The binder covers a mixed surface on its target, a SnoaL-like domain-containing protein from Actinomycetes. The site comprises a loop with two prolines between a glutamate and a lysine, a helical stretch bearing an arginine, and strands that present hydrophobic side chains, a histidine and another arginine. All structures and binding outcomes described here are computed predictions rather than measurements.

Target sequence: MTPAVPPTEPAEPSIAPPAVSPAVSPAATPAGTLTAEDRGLLADLVARYALFADNQDIAALARLFTDDGVLVLPEPPKTLGPALTHTGHDEILRAMSSLERIPVTFHALVGQVFDAGPEPLTATGTVACAAHHLTARAGEPSDLVWHLRYRDRYRREGGTWRIAHRAIQIDWIETRPVRRWREQDA

Starting minibinder sequence: MKLTKKQALSLIQDVEVMMRIFPVEKTEDMYRYELSDGSTVIFYYEDGEYYVETNDEEIEEFLEFNI

Predicted starting complex, target first:
Amino acid sequence: MTPAVPPTEPAEPSIAPPAVSPAVSPAATPAGTLTAEDRGLLADLVARYALFADNQDIAALARLFTDDGVLVLPEPPKTLGPALTHTGHDEILRAMSSLERIPVTFHALVGQVFDAGPEPLTATGTVACAAHHLTARAGEPSDLVWHLRYRDRYRREGGTWRIAHRAIQIDWIETRPVRRWREQDA
Amino acid sequence: MKLTKKQALSLIQDVEVMMRIFPVEKTEDMYRYELSDGSTVIFYYEDGEYYVETNDEEIEEFLEFNI
């Protein structure tokens, strides 16, 4: 004689293929695959870095990194590849605060590629950027441009993608004349 | 290298933008910058004139290009 089976579970939301059912797309679970949602969140993340840099919101920029995040900056004109390592939000904030003295910057993102990382909830990226810096030059303004690639590693923490490691490789630098620019606070 | 005042102000900005650095020493008459390899750039005011000096040939070329 078989023991009685317990009653059916009452509270399981089993129905409704409300848009919620697509949340079962655990395809994001296997290593080696990024979902379309992950790719969208990563695209937003790298765009926020550019916008926070250009808005001189360096505190917000630093918070895009994981707590142990690493930013490796070049040291032009002598070293165009990654050279100067900054670890953690405070060091990243101090390193990037130099942008606050540049009247206008414009980090023009020209393309990106994202791949799943070697571990779950990780990703890598290559992001191409033309980083424009206005120099006032005593009334002869010019645009100093770093044509660069970001080599990135990302980690998803509590539903949020953050930059775990960003290395900057300058491919070349150019300077060009500027005829007009808006006032920084206008 | 001897500079006009306008040249000195422009080159200081060019150095800080190009290298993303702050002076390691700053006085009323002198700004000194250091790169990670020990190279230096020194802007100073002496006897009514403005000057810049560097101990590195690549930095010197950058300064001369931007004069």
């Amino acid at each position: 004689m078989t023991p009685a089976v317990p009653p059916t579970e009452p509270a399981e939301p089993s129905i409704a293929p409300p848009a919620v059912s697509p949340a079962v797309s655990p395809a994001a679970t296997p290593a080696g695959t990024l979902t379309a949602e992950d790719r969208g969140l990563l695209a937003d993340l790298v765009a926020r870095y550019a916008l926070f840099a250009d808005n001189q919101d360096i505190a917000a920029l630093a918070r895009l990194f994981t707590d142990d995040g690493v930013l490796v900056l070049p040291e032009p004109p002598k070293t165009l590849g990654p050279a100067l390592t900054h670890t953690g939000h405070d060091e990243i904030l101090r390193a990037m605060s130099s942008l606050e003295r540049i009247p206008v910057t414009f980090h023009a993102l020209v393309g990106q590629v994202f791949d799943a990382g070697p571990e779950p909830l990780t990703a890598t990226g290559t992001v191409a950027c033309a980083a424009h810096h206005l120099t006032a030059r005593a009334g002869e303004p010019s645009d100093l441009v770093w044509h660069l690639r970001y080599r990135d590693r990302y980690r998803r923490e509590g539903g949020t993608w953050r930059i775990a490691h960003r290395a900057i490789q300058i491919d070349w630098i150019e300077t060009r004349p500027v005829r007009r620019w808006r006032e920084q606070d206008a | 290298m001897k500079l006009t005042k306008k040249q000195a102000l422009s080159l200081i900005q060019d150095v800080e933008v190009m290298m993303r650095i702050f002076p390691v020493e700053k006085t009323e008459d002198m700004y000194r910058y250091e790169l990670s390899d020990g190279s230096t750039v020194i802007f100073y005011y002496e006897d009514g004139e403005y000057y810049v000096e560097t101990n590195d040939e690549e930095i010197e070329e950058f300064l001369e290009f931007n004069i």

The binder has 67 residues, and every residue cited with a higher number belongs to the target. In the starting design, which is the initial running best, the first helix lies across the target strands and the following loop meets the helical stretch around R101. Binder residues 35 to 39 and the second helix gather around the target loop from E75 to K78.

Variant 1 carries L35N and is predicted to diminish binding. In the binder's second strand, L35 rests against target E75 and K78, whereas asparagine retains only the E75 contact, and binder S39 loses its hydrogen bond to K78. The nonpolar leucine may help hold the lysine's long side chain in place.

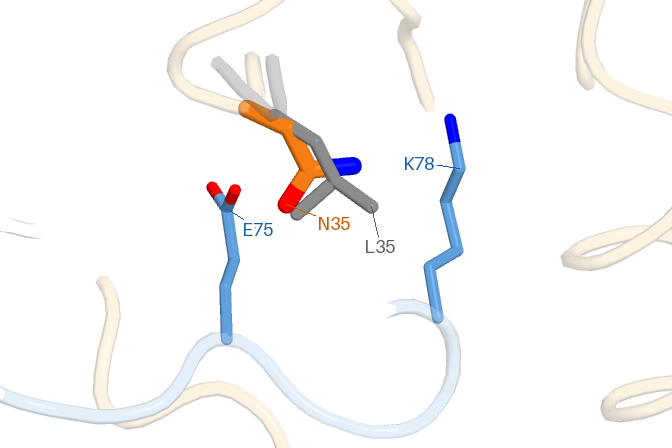
L35N beside target E75 and K78, with the old side chain in gray, the new one in orange and target residues in blue. Each close-up shows one of several predicted models, with close polar atoms joined by dashes; the text follows the consensus of the predictions, so the two can differ.

Variant 2 combines R20K, D37T and S39D, and the calculation disfavors it. Lysine at loop position 20 preserves the arginine's contacts with target L99, H133 and W146. The salt bridge to target K78 moves from position 37 to 39, while binder L35 loses contact with K78. Conserving the charges is apparently not enough, although no single substitution can be blamed.

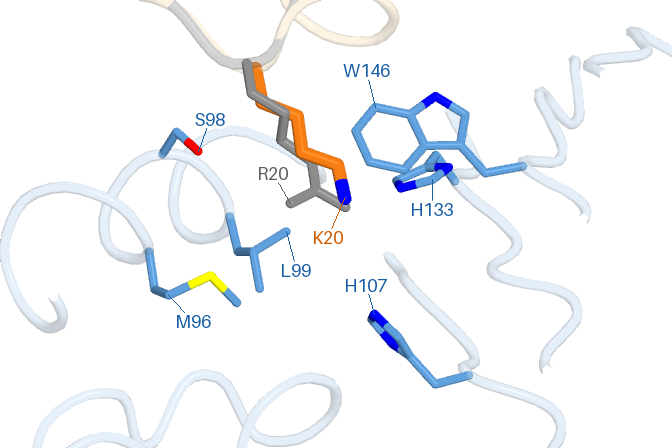
R20K among target S98, L99, H133 and W146.

In variant 3, R20H, L35H and N66Y together are predicted to diminish binding. The original residues engage target H133 and W146, the E75 to K78 loop, and R137, respectively. The altered binder cannot be placed reliably, so there are no new contacts to interpret.

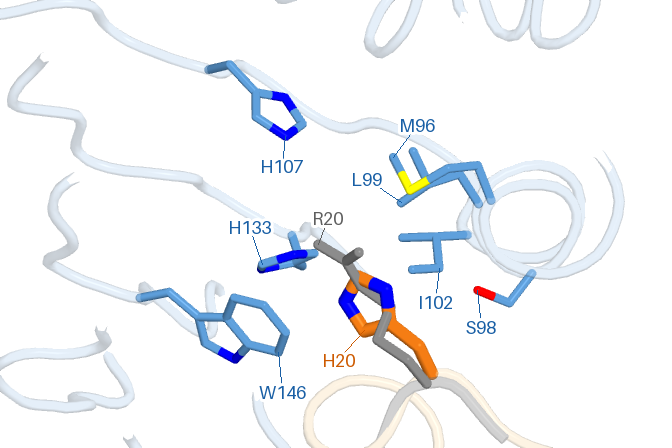
R20H with target L99, I102, H133 and W146.

Variant 4 pairs S10G with N66Q and is favored by the calculation, becoming the running best. Glycine in the first helix gives up the serine's packing against target R137 and its hydrogen bond to the A138 backbone. Q66 keeps the asparagine's backbone hydrogen bond to R137, and binder K6 gains packing against target E140. With binder Q13 and V17 also shedding contacts, the interface offers no clear reason for the gain.

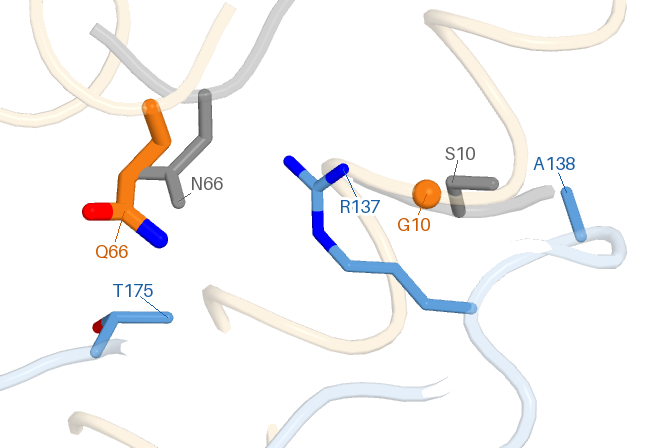
S10G and N66Q near target R137, A138 and T175.

Q13T, F22L and Y31S make up variant 5, which is disfavored by the calculation. T13 trades a hydrogen bond to the target R137 backbone for packing against T135 and R137, and L22 meets S98 and R101 as phenylalanine does. Position 31 has no lasting target contact with either side chain, so any effect there may act through the binder's fold. Binder K6 and V17 lose packing against E140 and I102, respectively.

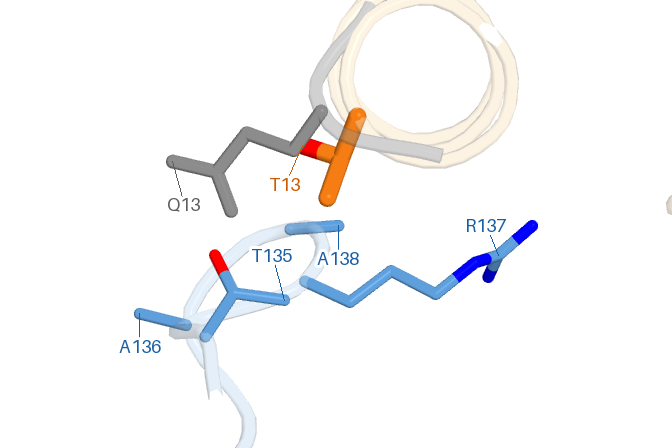
Q13T alongside target residues T135 to A138.

Variant 6 introduces K6N, D14W and L35N, a set predicted to diminish binding. Salt bridges from binder K6 to target E140 and from D14 to R137 both disappear, and the tryptophan leans on L144 instead. N35 repeats the losses at K78 seen in variant 1. The new hydrophobic contact seems insufficient to offset these changes.

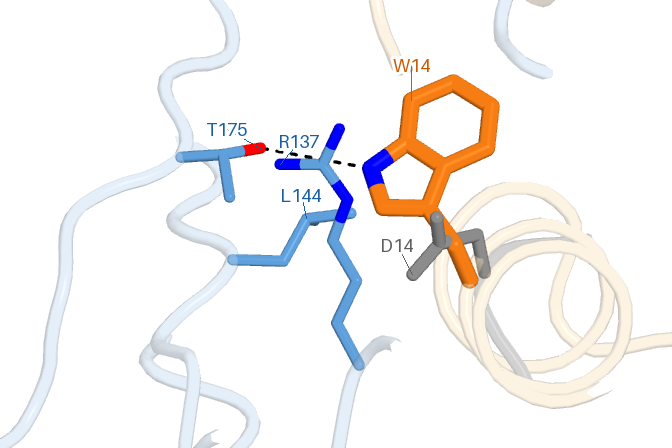
D14W with target R137, L144 and T175.

With M18Y and F22L, variant 7 is disfavored by the calculation. Y18, in the first helix, occupies the methionine's hydrophobic patch of target P76, P77, L144 and I173 and adds a backbone hydrogen bond to W146, while L22 stays against S98 and R101. Binder K6, however, loses its packing and salt bridge with E140, which may outweigh the addition.

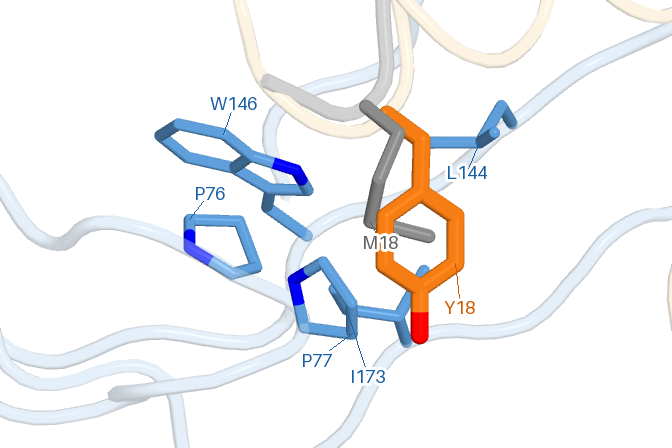
M18Y amid target P76, P77, L144, W146 and I173.

Variant 8, comprising G10S, Y31L and Q66K, is predicted to diminish binding sharply. Serine regains contact with target R137, and position 31 remains off the interface. K66, at the end of the second helix, forms a hydrogen bond to T175 but brings a positive charge close to R137. Repulsion plausibly contributes, as may the loss of binder K6's salt bridge to E140 and Q13's hydrogen bond to R137.

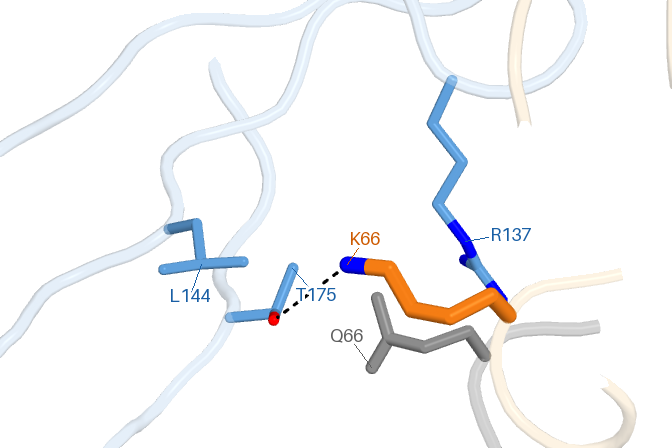
Q66K near target R137, L144 and T175.

Variant 9 combines M18Y, F22L and K26E and is predicted to boost binding, so all three are carried forward. Y18 and L22 behave as in variant 7, which differs only in lacking K26E. That substitution therefore tips the balance: K26, in the first strand, has no stable target partner, whereas E26 forms a salt bridge with R101. This arginine, already paired with binder E16, appears to welcome further negative charge.

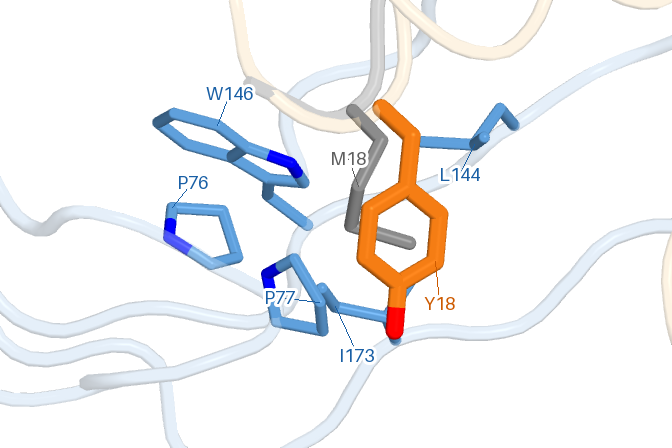
M18Y with target P76, P77, L144, W146 and I173.

The calculation is next applied to I21T, variant 10, and disfavors it. Both isoleucine and threonine merely graze target S98 from this loop position, and elsewhere binder D37 loses its packing against K78. The local contacts do not explain the result.

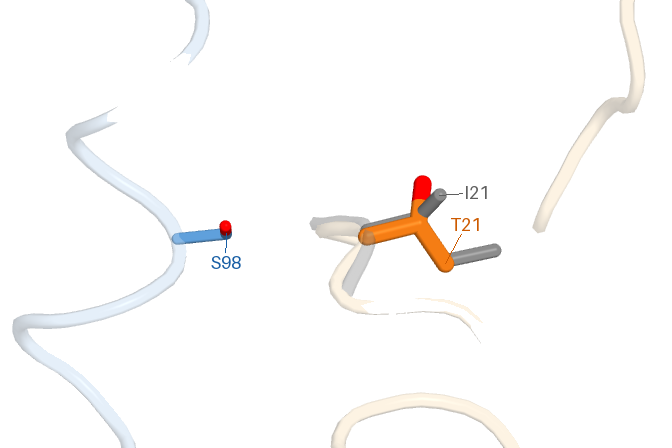
I21T next to target S98.

Variant 11 contains L22Y, D37I and I59V and is strongly disfavored by the calculation. Y22 reaches farther along the target helix, adding contact with S97 and a hydrogen bond to the R94 backbone. However, I37 forfeits the salt bridge to K78, binder S39 loses its hydrogen bond there, and the shorter V59 largely withdraws from P77 and K78. The loosened hold on this loop is the likeliest cost.

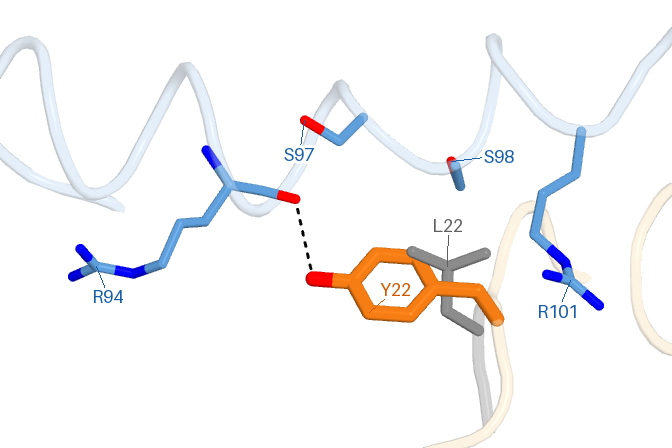
L22Y beside target R94, S97, S98 and R101.

Q13T alone, in variant 12, is predicted to boost binding and joins the running best. The glutamine's hydrogen bond to the target R137 backbone gives way to packing against T135 and R137, and binder L9 settles onto A138, although V17 leaves I102. A compact side chain may let the helix fit the strands better. The outcome of variant 5 thus probably reflects its other substitutions or its earlier background.

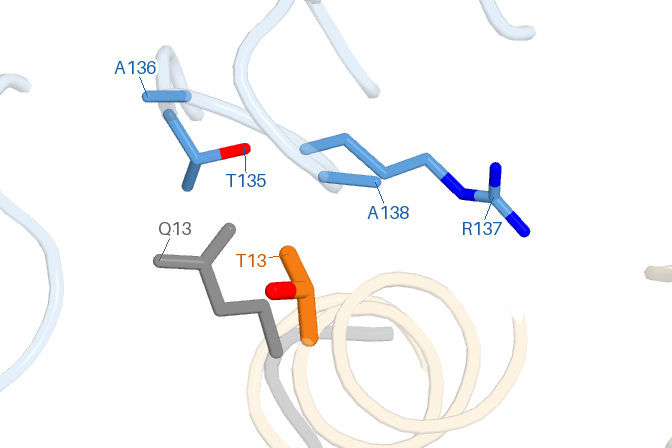
Q13T with target T135, A136, R137 and A138.

Variant 13 carries E16H and leaves predicted binding essentially unchanged, so the running best keeps E16. Histidine lies against target R101 in place of the glutamate's salt bridge. This packing may compensate, particularly with binder E26 still supplying a countercharge.

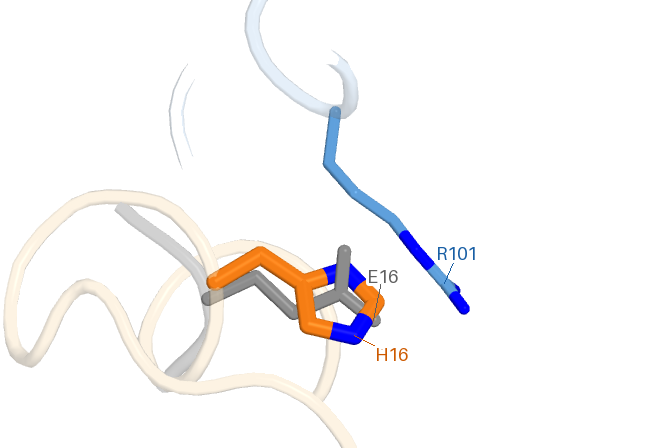
E16H next to target R101.

In variant 14, L11V, L22F and P23T are predicted to diminish binding greatly. Binder L11 and P23 only brush target R137 and R101, respectively, while L22 sits against S98 and R101; none of the replacements holds a steady contact. Binder L9, T13 and Y18 also lose interactions, suggesting that the binder shifts as a whole.

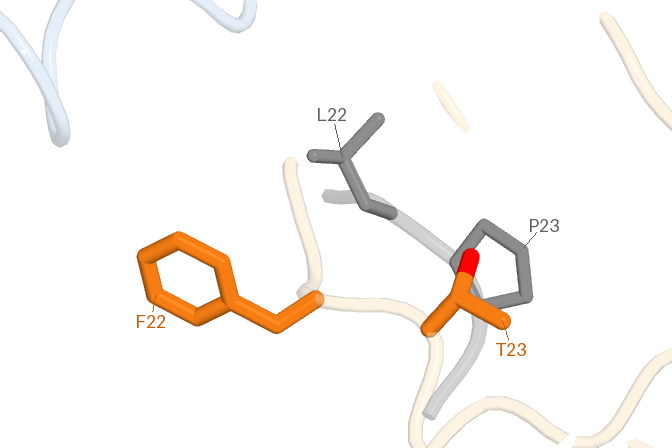
L22F and P23T, with the old binder superimposed on the new pose and no target residue near enough to draw.

Variant 15 restores two starting residues through L22F and E26K, and the calculation strongly disfavors it. F22 still touches target S98 and R101, but the salt bridge from position 26 to R101 is gone, as is binder R20's backbone hydrogen bond to S98. Taken with variants 7 and 9, this points to the charge reversal, though phenylalanine may contribute.

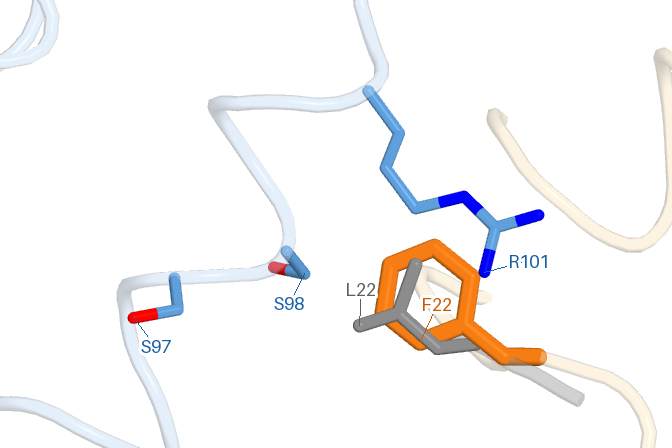
L22F beside target S97, S98 and R101.

V17S, R20H and S36Y, together in variant 16, are predicted to diminish binding substantially. Serine contacts target I102 in place of the valine's H133, T135 and L144. H20 keeps a hydrogen bond to H133 but lacks the arginine's interactions with S98 and L99. Y36 exchanges a side-chain hydrogen bond to E75 for broader packing, and binder D14 loses its salt bridge to R137. Several losses probably add up.

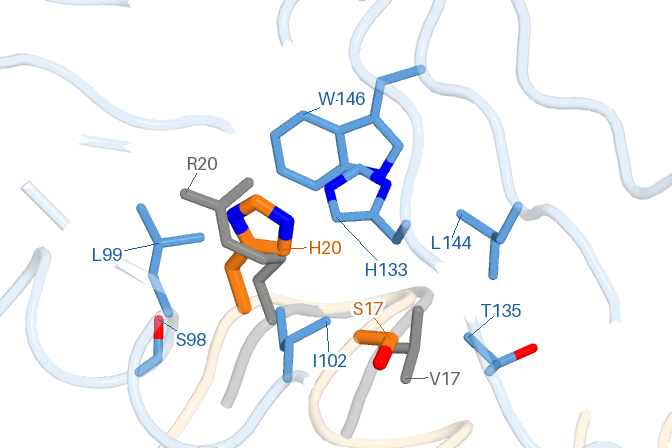
R20H and V17S among target S98, L99, I102, H133, T135, L144 and W146.

Variant 17 pairs L9Y with L22R and is disfavored by the calculation. Tyrosine loses the leucine's contact with target A138. R22 still lies against S98 and R101, but sets its positive charge beside that of R101. Either change could account for the decline.

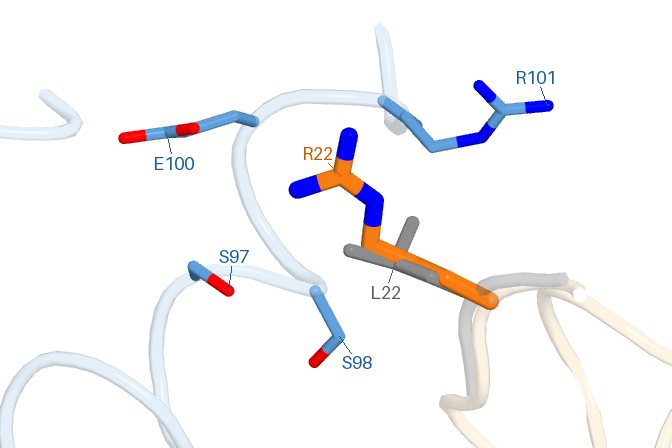
L22R near target S97, S98, E100 and R101.

With L22P and D37N, variant 18 is predicted to diminish binding markedly. Proline keeps contact with target S98 but not R101, and its rigid backbone may explain why binder R20 loses a backbone hydrogen bond to S98. Neutral N37 cannot form the salt bridge to K78, and binder S39 also releases this lysine. A new bridge from binder E58 to K78 apparently does not compensate.

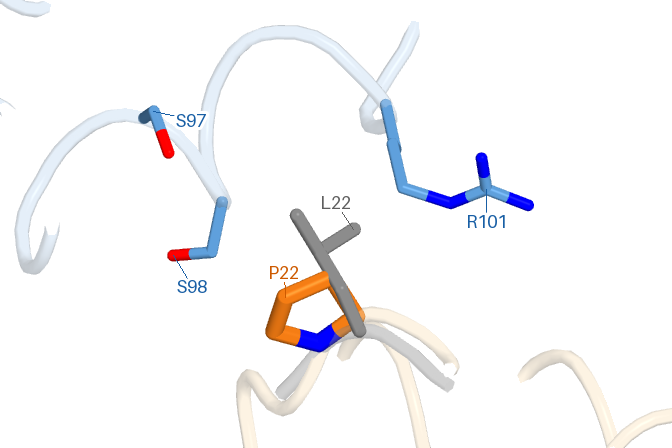
L22P with target S97, S98 and R101.

The best design overall is variant 12, which carries S10G, Q13T, M18Y, F22L, K26E and N66Q. It is predicted to bind far better than the starting design, and its interface is modelled with confidence.

Final sequence: MKLTKKQALGLITDVEVYMRILPVEETEDMYRYELSDGSTVIFYYEDGEYYVETNDEEIEEFLEFQI

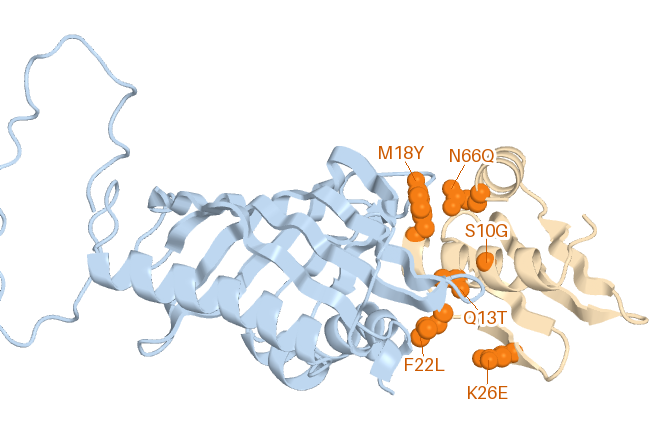
The final complex, with the target in pale blue, the binder in pale orange and side chains that differ from the start as orange spheres.

Against this target, the predictions favor acidic side chains facing the basic ones: binder D14 for R137, E26 for R101, and D37 for K78, supported by S39 and D56. The evidence is most direct for E26, and with it present, position 16 tolerates histidine. Between these charges, the favored design places a compact threonine at 13 and valine at 17 on the target strands, tyrosine at 18 on the proline-lined patch, leucine at 22 against S98 and R101, and nonpolar L35 and I59 around K78. Y18 and L22 fit their sites but show no benefit independent of E26. A long arginine at 20 spans target S98, L99, H133 and W146.

The calculation disfavors the polar replacements tried at 21 and 35. It also disfavors, on the evidence of combined substitutions, designs that remove the acid at 14 or 37, put proline at 22, or bring positive charge near target R101 or R137.